# Substitutions in a minibinder against a Janthinobacterium DUF4123 protein

The target is a DUF4123 domain-containing protein from Janthinobacterium.

Target sequence: MAEADAFPAALAVTVTQLLPVLGSSRAHPPFAVYQNGEALLIPTRTYYDREQLLTCTRLPGDAGVIALCLGSRHHDGHLREACLRQLLLQERAWTVPFVVHLCGEYVLQIVEVIGAALPAWNGEALARYLRENPAYVATLERRAVSYWNCYYRWRYPVWEDYPGRRTMAALRALQALTPR

Starting minibinder: MKKTERDKIYEKYKSLINSSKTPEEALKYIKEAQEIVKNTDDPEIKALEYDIMDVYSKRLEELGYYV

Folding the sequences together gives this model.
């Protein structure tokens, strides 16, 4: 039910049909973004059973990709990374919010995967999303700085060398190139 | 039977983080674990940071905070 709010209205039937197979997830406060003019409420975290989620990610068509999107919010970082890697193999516009949100991840390996992929991934949909969500992008950058300061300064004493900074710089560069 | 050094460190910090009552307590244990990771060349122990960060994130959510 709440998961349908994380996707464009056109996907509501598919999401609703998928939810019984995914099972229940604990309620989690969403974050709000816009995607092609629609307001989405994306769960900050999901708690689906691992096997049920993985089964759903293998479904054909949009259902499998919806499961990948919801899995990219999973509390298990290994599942988030696995789902991200699959999401990067396709370019549905409505997957952009889920991939971009992982730029603000505390798991460095996830941030590095995104940073490597962004220059060649989903270009027009990504540019539109960044134009629609300037305050949200600023929030992601603040999270990246916070995580660097709290968890990674020992490895990257200079902010400019932190992979999360490079990923955010790539995102900001794409944001700045968005045509009027 | 025999636990590796990696397993002993993981179980120690998982237990400490899961017993934490505040984010400040849990963060203290994360920083301790990161110091261990910093001071070793053992790739099995360096990989612990990923798993310990997930334990920490889960514990903060149990306490009502979101990472």

All structures and effects on binding here are computed predictions, not measurements.

## 1. Glutamate in place of Ile30

Carrying glutamate in place of Ile30, the binder is predicted to bind the target less readily. Ile30, on helix 2, has no steady target contact, yet the mutant cannot be placed reliably. A charge here may disturb the binder's own hydrophobic packing. The starting design remains the current lead.

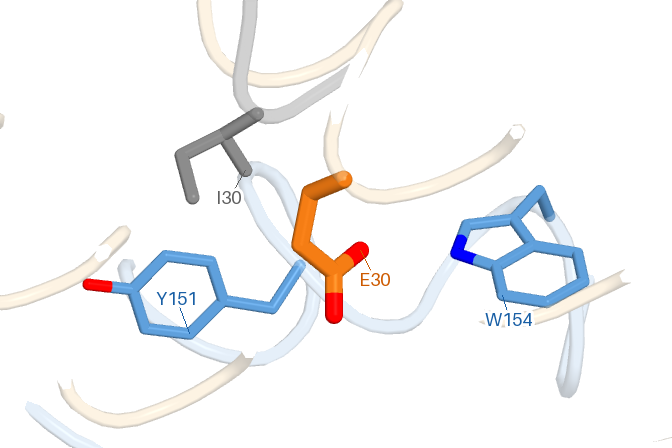
Binder Ile30 (gray) and its glutamate replacement (orange), with target Tyr151 and Trp154 (blue). Only one of the repeated predictions is pictured each time, with dashes for its possible hydrogen bonds; the description keeps to bonds found in a majority of the models.

## 2. Phenylalanine in place of Tyr56

Predicted binding, given phenylalanine in place of Tyr56, drops. This helix 3 tyrosine lies against target Tyr151 and hydrogen-bonds to it. Keeping the ring without its hydroxyl leaves the complex uncertain, which suggests that the hydrogen bond matters.

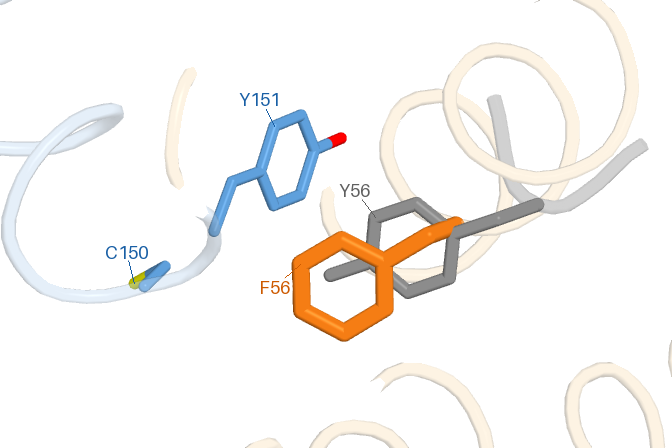
Phenylalanine in place of Tyr56, with target Cys150 and Tyr151.

## 3. Phenylalanine in place of Tyr50

Here phenylalanine replaces Tyr50 on helix 3, and modelled binding is diminished. The tyrosine nestles among target Gly77, His78, Val107 and Gln109, hydrogen-bonding to Glu81 and the Gly77 backbone. The mutant has no well-defined position, so those bonds probably anchor the ring.

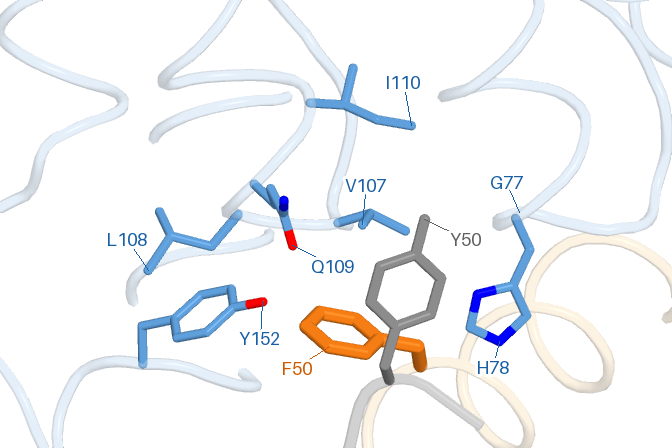
Phenylalanine in place of Tyr50, with target residues including Gly77, His78, Val107 and Gln109.

## 4. Isoleucine in place of Gln34

With isoleucine in place of Gln34, the binder is expected to bind less readily. From helix 2, the glutamine hydrogen-bonds to the backbone of target Tyr151 and rests on target Trp154. Isoleucine cannot supply that bond, which may be why no convincing complex emerges.

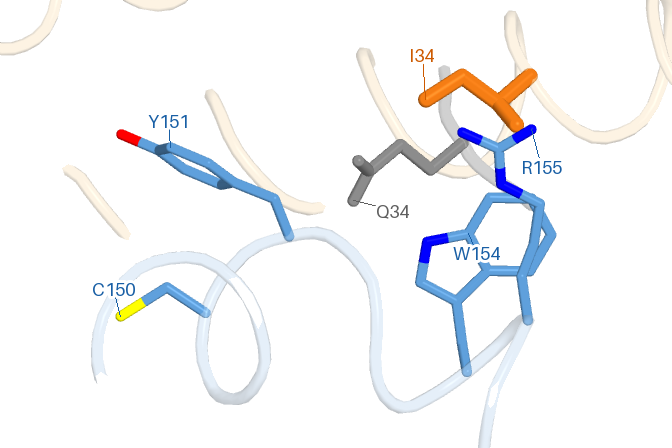
Isoleucine in place of Gln34, with target Cys150, Tyr151, Trp154 and Arg155.

## 5. Threonine in place of Val67

Computed binding falls with threonine in place of Val67. This final loop residue leans on target Tyr106 and Tyr147. Threonine has nearly the same shape, so the mutant's uncertain docking may reflect a hydroxyl where those rings prefer a methyl.

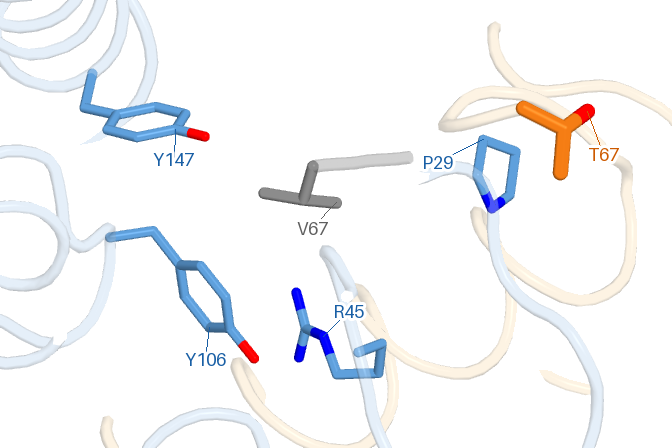
Threonine in place of Val67, overlaid on the earlier pose, with target Pro29, Arg45, Tyr106 and Tyr147.

## 6. Phenylalanine in place of Gln34

This mutant has phenylalanine in place of Gln34, which weakens predicted binding. A ring could in principle stack on target Trp154, but no dependable arrangement appears. As with isoleucine, losing the bond to the target backbone is a plausible cause.

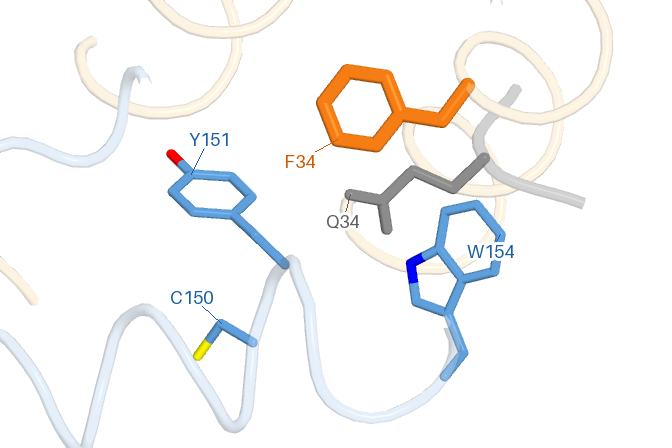
Phenylalanine in place of Gln34, with target Cys150, Tyr151 and Trp154.

## 7. Arginine in place of Lys38

Given arginine in place of Lys38, the binder engages less readily in the model. The helix 2 lysine lies against target Trp154. Arginine keeps the charge, yet the binder's placement becomes doubtful; perhaps the broad guanidinium group fits poorly beside the indole.

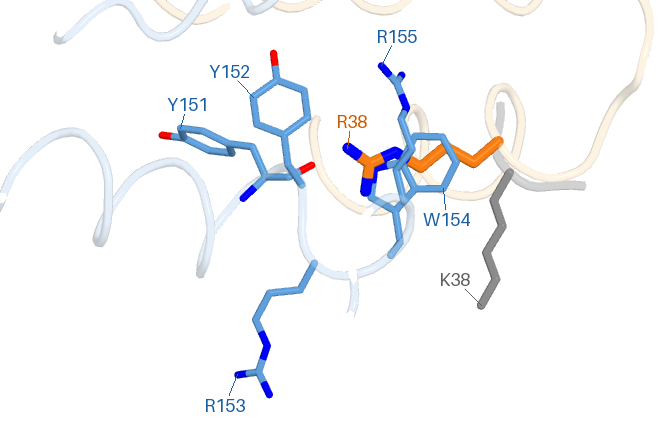
Arginine in place of Lys38, overlaid on the earlier pose, with target Tyr151 through Arg155.

## 8. Arginine in place of Glu49

Predicted binding declines with arginine in place of Glu49. The glutamate, on helix 3, forms a salt bridge with target Arg155. Reversing the charge presumably turns attraction into repulsion, and the modelled interface is no longer well defined.

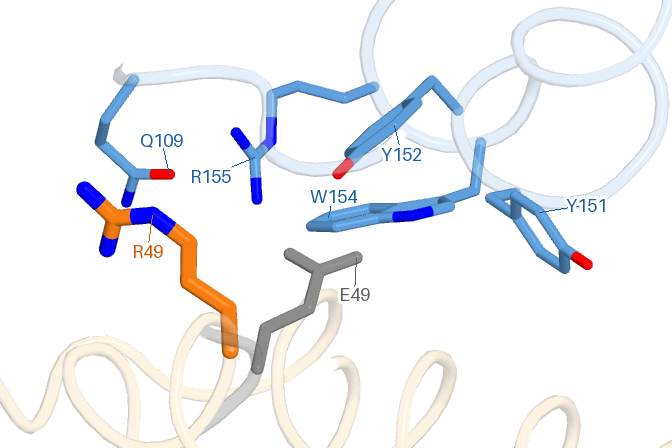
Arginine in place of Glu49, overlaid on the earlier pose, with target residues including Trp154 and Arg155.

## 9. Isoleucine in place of Met53

Here the substitution is isoleucine in place of Met53, and computed binding suffers. Methionine reaches from helix 3 to target Tyr106 and Tyr151. The mutant docks ambiguously, possibly because a shorter, branched side chain cannot span both rings.

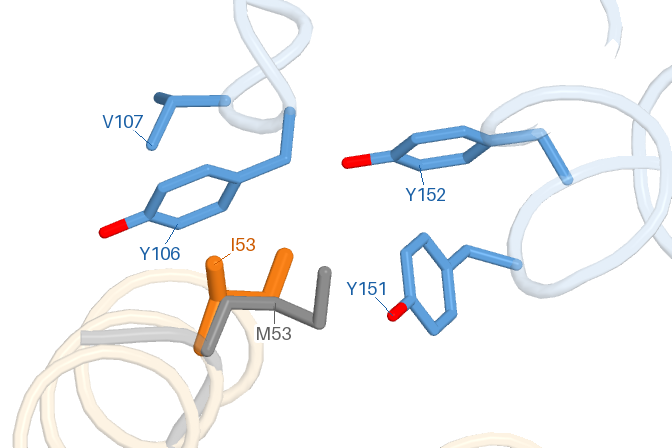
Isoleucine in place of Met53, overlaid on the earlier pose, with target Tyr106, Val107, Tyr151 and Tyr152.

## 10. Glutamine in place of Tyr50

With glutamine in place of Tyr50, the binder is predicted to associate less readily. No reliable binding geometry remains. Glutamine can hydrogen-bond but lacks the ring that meets target His78 and Val107. Alongside the phenylalanine result, this suggests that both ring and hydroxyl are needed.

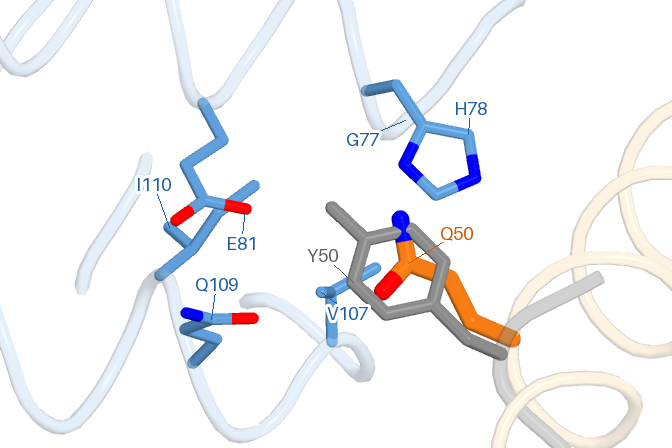
Glutamine in place of Tyr50, with target Gly77, His78, Glu81, Val107, Gln109 and Ile110.

## 11. Alanine in place of Leu27

Modelled binding, given alanine in place of Leu27, drops. The leucine extends from helix 2 onto target Tyr151. A lone methyl probably falls short of that ring, and the mutant's orientation on the target is unresolved.

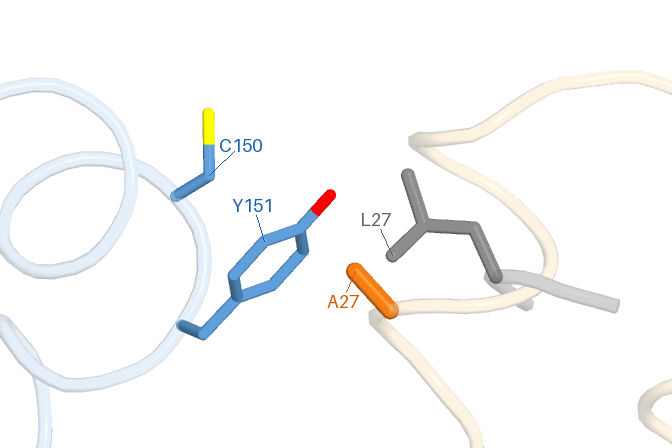
Alanine in place of Leu27, with target Cys150 and Tyr151.

## 12. Methionine in place of Gln34

Next comes methionine in place of Gln34, which diminishes predicted binding. Methionine resembles glutamine in length and flexibility, yet the complex is again uncertain. Three differently shaped hydrophobic replacements now point to the amide's bond with the target Tyr151 backbone as the likely requirement.

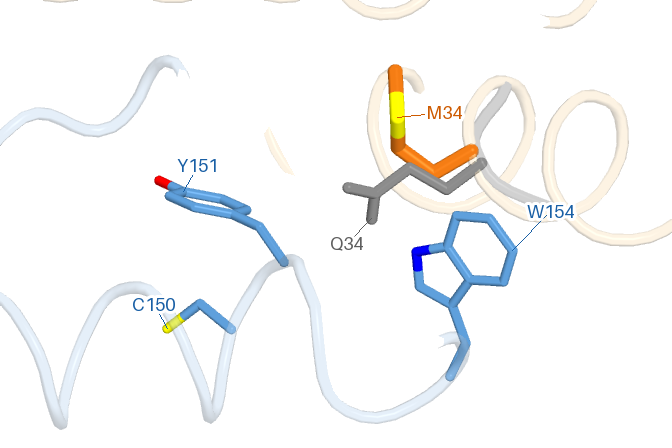
Methionine in place of Gln34, overlaid on the earlier pose, with target Cys150, Tyr151 and Trp154.

## 13. Aspartate in place of Glu49

Bearing aspartate in place of Glu49, the binder is expected to bind less readily. The charge survives, but a trustworthy docking does not, so the salt bridge to target Arg155 seems to need glutamate's reach too. The starting design is still the current lead.

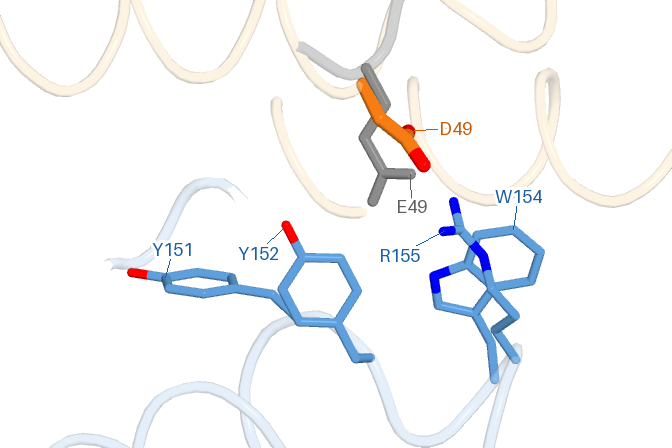
Aspartate in place of Glu49, overlaid on the earlier pose, with target Tyr151, Tyr152, Trp154 and Arg155.

## 14. Glycine in place of Ser57

Predicted binding, given glycine in place of Ser57, rises sharply. The helix 3 serine hydrogen-bonds to target Arg45 and Tyr106 and presses against the latter, which glycine only grazes. Elsewhere, binder Lys58 now meets target Asp76, and the backbone of binder Val67 hydrogen-bonds to target Arg45. Against that, binder Asp54 loses its bonds to target Arg80 and Tyr106, and binder Tyr50 its packing against target Gly77.

This exchange does not readily explain so large a gain, especially as glycine usually destabilizes helices. Removing the side chain may relieve crowding at target Tyr106 and let the helix settle. This mutant becomes the current lead.

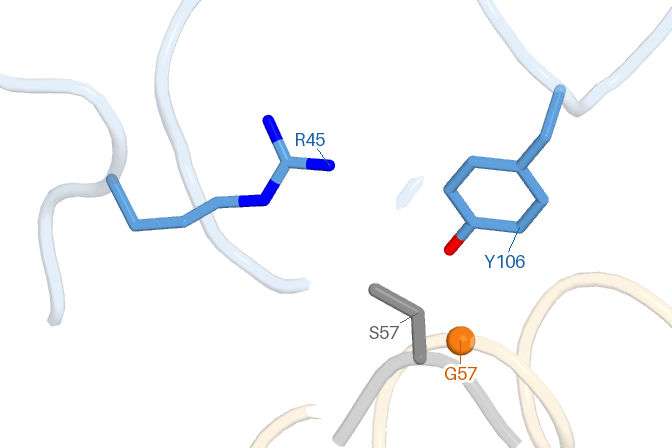
Glycine in place of Ser57, with target Arg45 and Tyr106.

## 15. Arginine in place of Asp51

Here arginine takes the place of Asp51, and computed binding is weaker than for the current lead. The helix 3 aspartate hydrogen-bonds to target His78, which arginine merely brushes. Binder Asp54 gains contact with that histidine, apparently too little to make up for the lost bond.

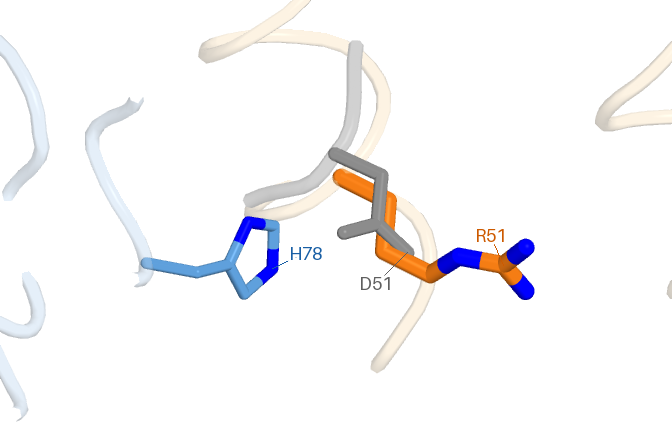
Arginine in place of Asp51, with target His78.

## 16. Leucine in place of Ile30

With leucine in place of Ile30, the binder is predicted to bind more readily. Leucine reaches target Tyr151, whereas isoleucine has no lasting target contact. Binder Met53 also gains packing against target Val107 and Tyr152, and binder Glu49 against target Trp154, while binder Lys58 leaves target His75.

Moving the branch one carbon outward seems to improve the fit around the target's aromatic rings while keeping the hydrophobic character that glutamate lacks. Leu30 joins Gly57 in the current lead.

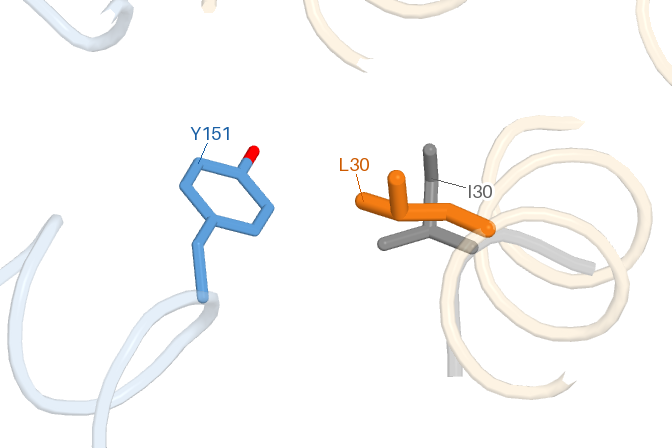
Leucine in place of Ile30, with target Tyr151.

## 17. Aspartate in place of Tyr50

Modelled binding falls steeply with aspartate in place of Tyr50. The mutant has no credible placement. It loses the ring that contacts target His78, Val107 and Gln109, and probably cannot reach the target Gly77 backbone. Its charge may also repel target Glu81, the tyrosine's other hydrogen-bond partner. The current lead keeps Tyr50.

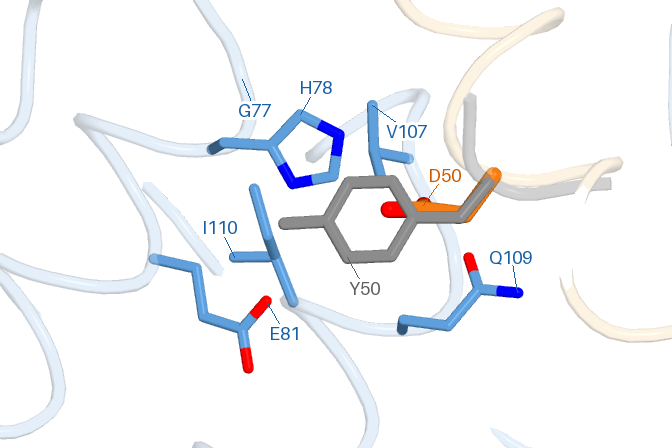
Aspartate in place of Tyr50, overlaid on the earlier pose, with target Gly77, His78, Glu81, Val107, Gln109 and Ile110.

## 18. Asparagine in place of Lys58

This mutant has asparagine in place of Lys58, and predicted binding is enhanced. The helix 3 lysine forms a salt bridge with target Asp76. Asparagine instead hydrogen-bonds to target Arg45 and the backbone of target His75, while resting against that histidine. Its short amide may suit this patch better than a long, mobile cation.

Binder Asp54 recovers its salt bridge to target Arg80, and binder Glu49 adds packing against target Arg155. Binder Tyr50 shifts its packing from target Glu81 to Gly77, and binder Tyr66 leaves target His28. The substitution is kept.

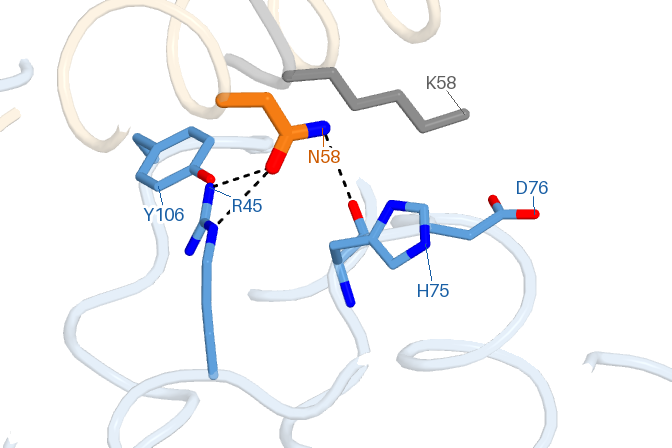
Asparagine in place of Lys58, with target Arg45, His75, Asp76 and Tyr106.

## What this target wants from a binder

The best design combines Leu30, Gly57 and Asn58. It is predicted to bind far better than the start, through a confidently modelled interface.

Final sequence: MKKTERDKIYEKYKSLINSSKTPEEALKYLKEAQEIVKNTDDPEIKALEYDIMDVYGNRLEELGYYV

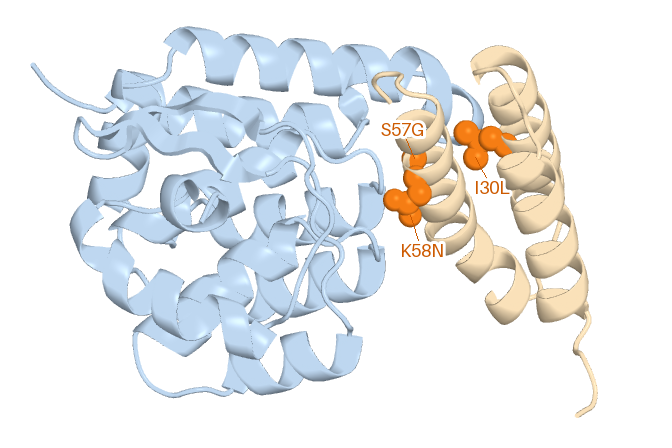
The final complex, with the target pale blue, the binder pale orange and side chains that differ from the start as orange spheres.

The predictions favor surrounding target Tyr151 with nonpolar side chains of suitable reach: binder Leu27, Leu30, Met53 and Val67, plus Tyr56 with its hydroxyl. Beside target Trp154 and Arg155, they favor the binder's Gln34 amide, Lys38 and full-length Glu49.

Across the rest of the site, they favor tyrosine at binder position 50, aspartate at 51 for target His78, glycine over serine at 57 opposite target Tyr106, and asparagine at 58 for target Arg45 and His75. They disfavor hydrophobic replacements at binder position 34, glutamate at 30, arginine at 38, 49 or 51, shorter side chains at 27, 49 or 53, threonine at 67 and, most strongly, aspartate at 50.